# Minibinder variants against a Listeria helix-turn-helix protein

The target is the helix-turn-helix conjugative transposon-like domain-containing protein from Listeria, possibly a single domain of it.

Target sequence: MSKGKYIHFDTLVSAKTGDIVAIQDILNQFRGYIISRSLRTAYRPDGSLYQYIDTDVQHKMETDLIEAIYKFEIR

Starting binder sequence: SDEEAEKEIAEEVEALLKAMRAKFEEKLKNPDSPEVRKEIVEIVQYAFDIHFALTALKESDDKKEKREAVQELKALKKIALKLV

Folding the sequences together gives this model.
């Protein structure tokens, strides 16, 4: 089953032509997956665990998806 | 070894992505029917899923994440073979 929510065909067509709103809609549909892959675990000074979002990983995945939308190139 | 298995699935899904792109472009030639439009969207969504799992496999430093990516790619391969 796809990790993204359903993408409407009209949204896909608009995104392929560079429509920024359509591109953001597709990014939002994968946002849960992107965030889950961007989570990191670290230790506080007292030894307890906490989670944070690694924004470098998040931005890289978002950029990769934008490039994939434009090119349909998966390498 | 794990590295050989990772390389093998990566090569297989890279070839599969090329076939999926070709099928996508073929179907875009006549995209008017609702069934064809659904197929186009399915191809794209699973290609994105494969792209993300393949990137995790190639770039992650976490062995658990890489093993999960291999399992995901195997499942996605089964689905994607039905689309091409």
């Amino acid at each position: 089953m796809s990790k993204g929510k359903y993408i409407h065909f009209d949204t896909l067509v608009s995104a392929k032509t560079g429509d920024i709103v359509a591109i953001q809609d597709i990014l939002n549909q994968f946002r849960g997956y992107i965030i889950s892959r961007s989570l990191r675990t670290a230790y506080r000074p007292d030894g307890s665990l906490y989670q944070y979002i690694d924004t470098d990983v998040q931005h890289k995945m978002e950029t990769d998806l934008i490039e994939a939308i434009y090119k349909f190139e998966i390498r | 070894s794990d590295e050989e298995a990772e390389k093998e699935i990566a090569e297989e899904v890279e070839a599969l992505l090329k076939a999926m792109r070709a099928k996508f472009e073929e179907k875009l030639k006549n995209p008017d029917s609702p069934e064809v439009r659904k197929e186009i969207v399915e191809i794209v969504q699973y290609a994105f899923d494969i792209h993300f799992a393949l990137t995790a496999l190639k770039e992650s430093d976490d062995k658990k994440e890489k093993r999960e990516a291999v399992q995901e790619l195997k499942a996605l391969k089964k689905i994607a073979l039905k689309l091409v």

All structures and effects here are computed, so each verdict comes from a prediction and none from an experiment.

## V to W at position 41 and F to M at position 48

The starting design is the initial reference. In its second helix, V41 rests against target Y6, I7 and F9, while F48 sits among target I7, F30, L65, A68 and I69. With both mutations, predicted binding is reduced, and the variant has no reliable placement on the target. Tryptophan may crowd the first site, or methionine may fill the second poorly, but the effects cannot be separated.

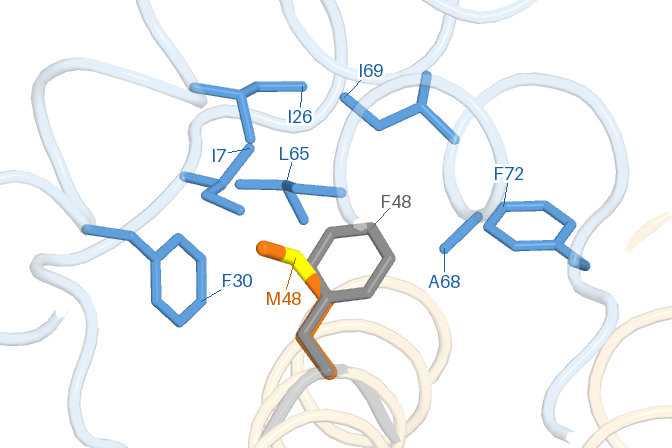
F to M at position 48, overlaid on the reference pose, with the old side chain gray, the new one orange and target I7, I26, F30, L65, A68, I69 and F72 blue. The close-ups each come from a single predicted structure, whose polar contacts are dashed; the text counts only contacts that most of the models share.

## E to W at position 59

Binder E59, in helix 2, forms a salt bridge with target K60. Predicted binding is improved with tryptophan, and this variant becomes the reference. W59 lies against K60, and elsewhere binder F24 reaches target K16, while binder Y46 and T55 gain hydrogen bonds to the target's M1 backbone and D64, respectively. The benefit may come from these wider adjustments as much as from the ring itself.

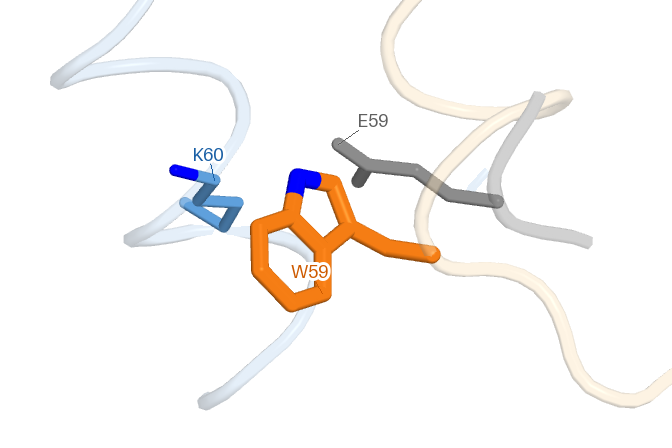
E to W at position 59, beside target K60.

## L to A at position 28

L28, in the binder's first helix, touches target F9. Alanine makes predicted binding much weaker and leaves the bound arrangement uncertain. A methyl group is probably too short to cover the aromatic ring as leucine does.

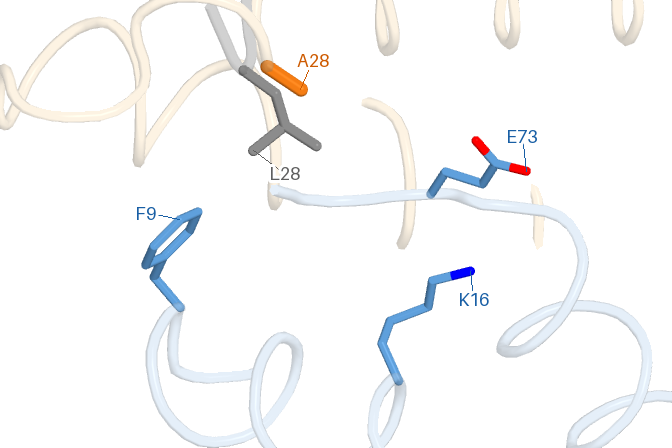
L to A at position 28, with target F9, K16 and E73.

## A to P at position 47

Binder A47 lies within helix 2, against target F72. Predicted binding is sharply reduced, and no dependable complex emerges. Proline lacks the amide hydrogen needed for a helical hydrogen bond, so it likely distorts the helix that carries most of the interface.

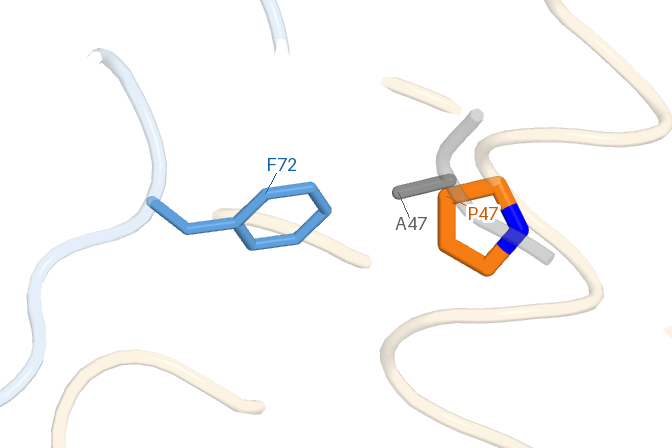
A to P at position 47, next to target F72.

## Q to N at position 45

From helix 2, binder Q45 hydrogen-bonds to the backbone of target loop residues K5 and I7 and also leans on I7. The asparagine variant has far weaker predicted binding and cannot be placed with confidence. It keeps the amide but is one methylene shorter, which suggests that reach matters here.

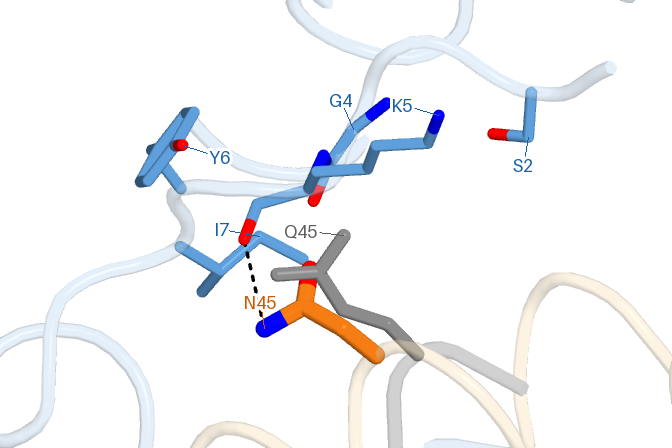
Q to N at position 45, with target S2, G4, K5, Y6 and I7.

## Q to V at position 45

This mutation puts a small, branched hydrocarbon in place of the same glutamine, the partner of the target's K5 and I7 backbone. Predicted binding is greatly reduced, with no trustworthy model of the complex. The likely cause is that valine's side chain cannot form those hydrogen bonds.

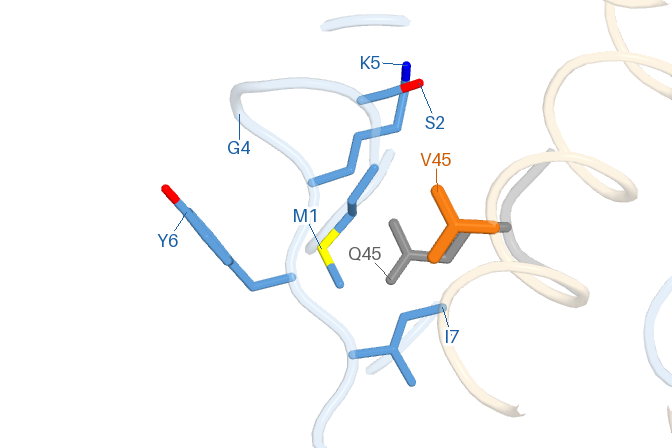
Q to V at position 45, near target residues including K5, Y6 and I7.

## V to S at position 41

In the current reference, binder V41 contacts target I7 and F9. Serine leaves predicted binding much weaker and the binder's position unresolved. A small hydroxyl side chain is presumably a poor match for these nonpolar neighbours.

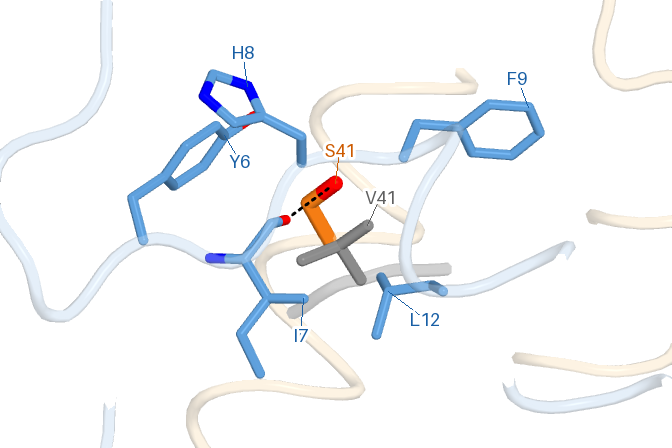
V to S at position 41, with target Y6, I7, H8, F9 and L12.

## Q to H at position 45 and Y to M at position 46

Binder Q45 bonds to the backbone of target K5 and I7, and adjacent Y46 lies against target M1 and S2, hydrogen-bonding to the M1 backbone. Together the mutations strongly reduce predicted binding, and the new contacts cannot be assigned. Both may disrupt hydrogen bonding to the target's N-terminal segment, though neither can be blamed individually.

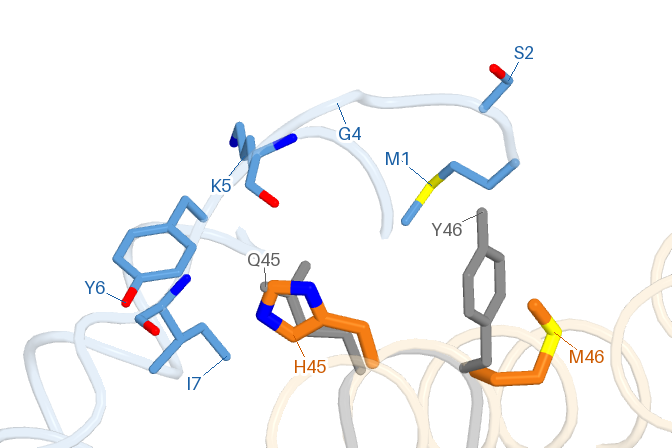
Q to H at position 45 and Y to M at position 46, with target M1, S2, G4, K5, Y6 and I7.

## Y to L at position 46

Here binder Y46, the contact for target M1 and S2, changes alone. Predicted binding is far weaker, and no reliable pose results. Leucine is hydrophobic but has neither the ring nor the hydroxyl, and either loss could matter.

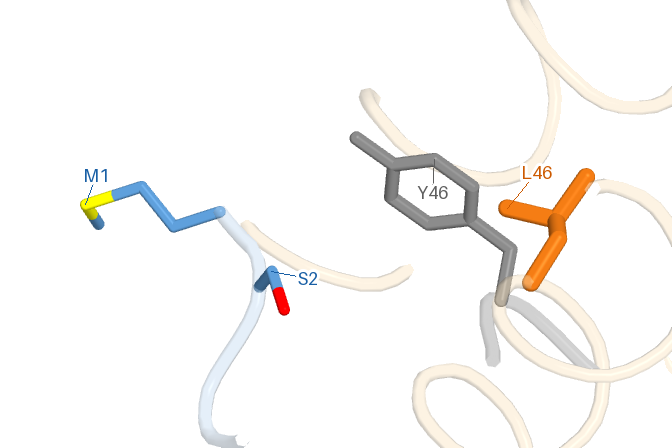
Y to L at position 46, beside target M1 and S2.

## V to K at position 44

Binder V44, in helix 2, nestles against target L12 and F72. With lysine, predicted binding is heavily reduced and the complex is poorly defined. Burying a long, charged side chain between nonpolar residues is probably costly.

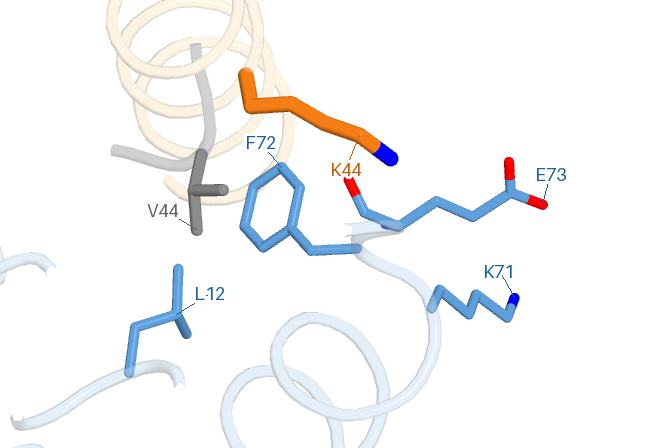
V to K at position 44, with target L12, K71, F72 and E73.

## D to Q at position 49

Binder D49, also in helix 2, sits against target S2 and K3, hydrogen-bonding to S2 and the K3 backbone. The variant shows much weaker predicted binding, without a credible bound arrangement. A longer, neutral amide may be unable to reproduce the bonds of the short carboxylate.

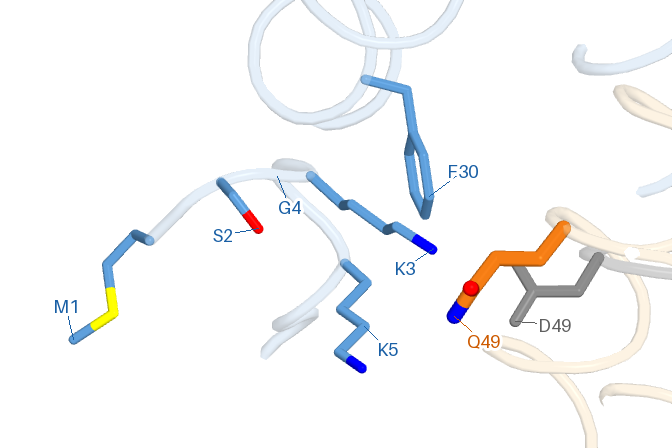
D to Q at position 49, with target M1 through K5 and F30.

## F to V at position 24

F24, in binder helix 1, touches target K16 and F72. Predicted binding is stronger with valine, which joins W59 in the reference. V24 keeps only the F72 contact, binder F48 now reaches target L12, and binder E72 loses a salt bridge with target R37. The smaller residue may let the helices settle better, but the contacts do not clearly explain the gain.

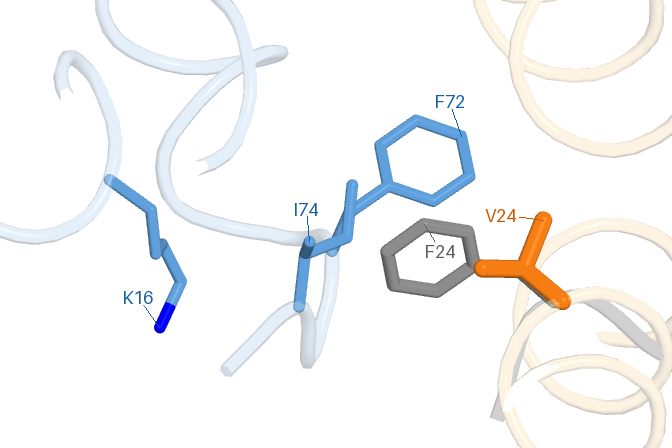
F to V at position 24, with target K16, F72 and I74.

## D to E at position 49

This mutation keeps the charge of binder D49 but lengthens the side chain that bonds to target S2 and K3. Predicted binding is reduced. E49 leaves those partners and only grazes target F30 and Y33, while binder Y46 loses its packing against target M1 and S2. Binder T55 trades packing on target D64 for M61, and binder E72 gains polar bonds to target Y33 and R37. Charge alone seems insufficient, and the extra length may displace the target's N-terminus.

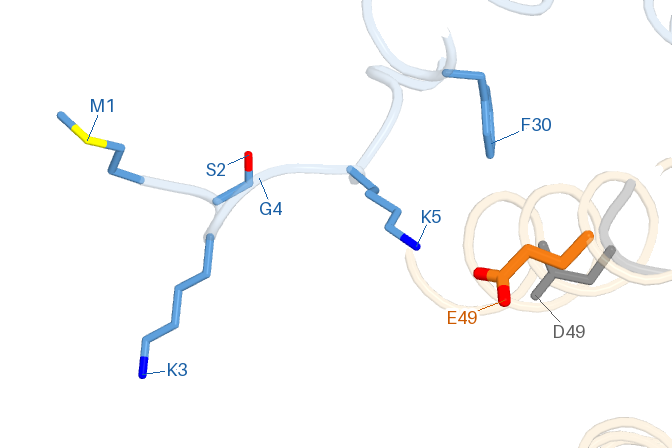
D to E at position 49, with target M1 through K5 and F30.

## D to S at position 49

Serine offers a short, uncharged side chain where binder D49 meets target S2 and K3. Predicted binding is greatly reduced. S49 merely brushes target M1 and Y33, binder T55 loses its packing on target D64, and binder E25 approaches the like-charged target E73, although binder E72 gains a hydrogen bond to target Y33. The glutamine, glutamate and serine variants together suggest that both the length and the charge of aspartate matter.

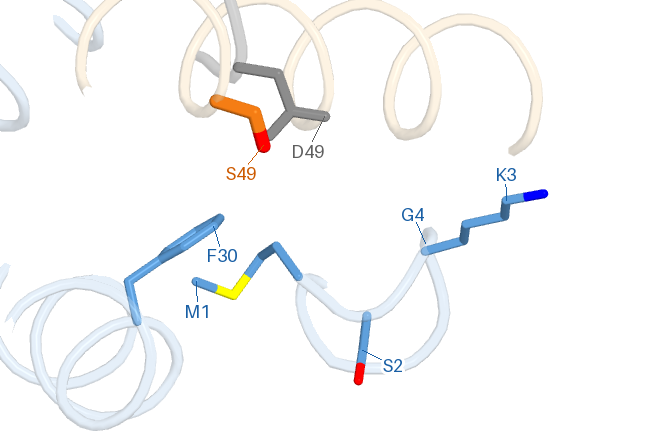
D to S at position 49, with target M1 through G4 and F30.

## F to L at position 52

Binder F52 projects from helix 2 into a patch formed by target helix residues F30, Y33, I34, M61 and L65. Leucine makes predicted binding much stronger and is carried forward. L52 keeps all of these partners except L65, while binder F48 adds target I26 and F72, and binder H51 adds target K71. A less bulky hydrophobic residue plausibly allows F48, one turn away, to seat more deeply.

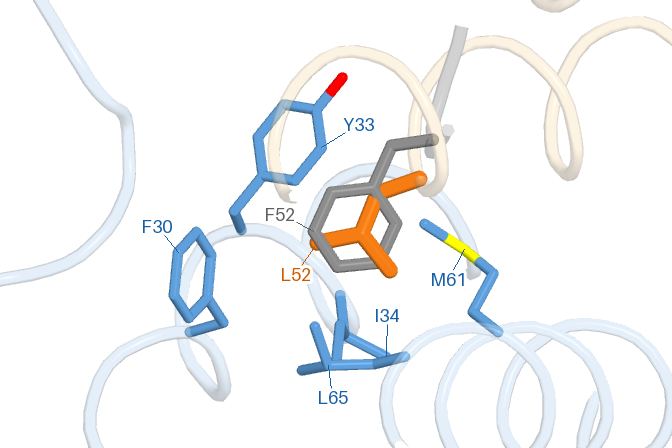
F to L at position 52, among target F30, Y33, I34, M61 and L65.

## V to I at position 44

Isoleucine adds one carbon to binder V44, which contacts target L12 and F72. Predicted binding is essentially unchanged, so the reference keeps valine. I44 touches the same residues, suggesting that the site tolerates a little more nonpolar bulk without rewarding it.

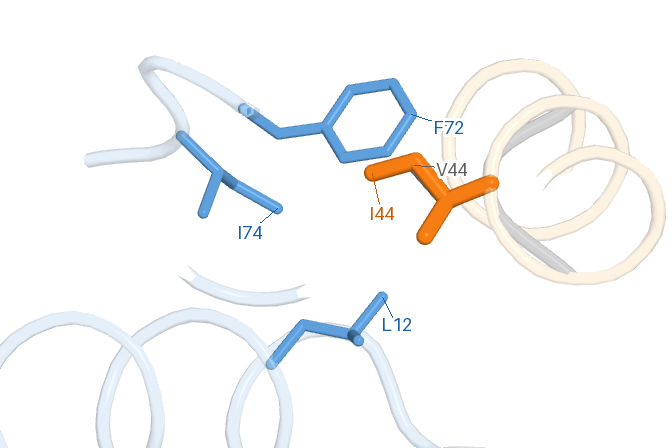
V to I at position 44, with target L12, F72 and I74.

## W to E at position 59 and A to I at position 69

Binder W59 rests on target K60, whereas A69, in binder helix 3, has no consistent target contact. Predicted binding is improved by the pair, and both mutations enter the reference. The restored E59 lies against target V57 and K60 and makes a backbone hydrogen bond with target R40. I69 meets target R37, as does binder A56. Binder V41 and L52 regain target Y6 and L65, respectively, while binder Y46 loses its packing on target M1 and S2, and D49 its packing on S2.

Since tryptophan earlier outperformed glutamate, isoleucine covering the aliphatic part of R37 is a plausible contributor, but no variant tests it alone.

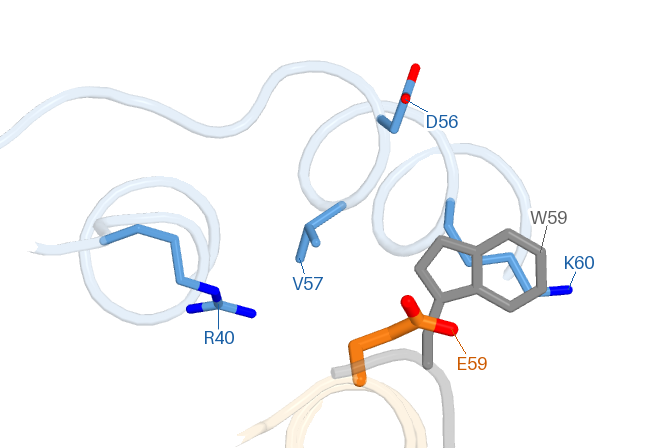
W to E at position 59, with target R40, D56, V57 and K60.

## The resulting design

This reference is the best design overall, with much stronger predicted binding than the start and a confidently modelled interface. Its net mutations are F to V at position 24, F to L at position 52 and A to I at position 69.

Final binder sequence: SDEEAEKEIAEEVEALLKAMRAKVEEKLKNPDSPEVRKEIVEIVQYAFDIHLALTALKESDDKKEKREIVQELKALKKIALKLV

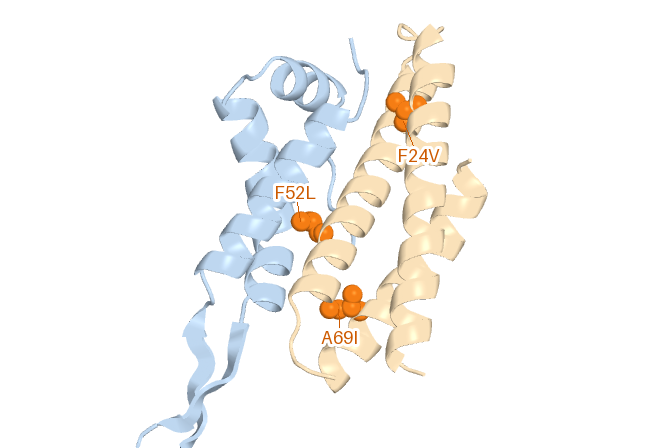
The whole final complex, with the target pale blue, the binder pale orange and the side chains that differ from the start as orange spheres.

## What this target wants from a binder

The predictions favor a hydrophobic face centred on an unbroken helix 2. Binder F48 occupies the main nonpolar patch, and leucine suits neighbouring position 52 much better than phenylalanine. Binder L28 and V41 cover target F9, while V24, A47 and valine or isoleucine at position 44 surround target F72. Fit appears to count for more than size.

Near the target's N-terminus, the predictions favor binder Q45, whose amide reaches the target backbone, along with Y46 and D49. The last two make no steady contacts in the final model, so their support comes from earlier references. At the other edge, binder I69 and the acidic E65, E68 and E72 gather around target R37, and position 59 can hold tryptophan or glutamate depending on context.

The predictions argue against proline at position 47, lysine at 44, small residues such as alanine at 28 or serine at 41, and even conservative replacements for Q45 or D49.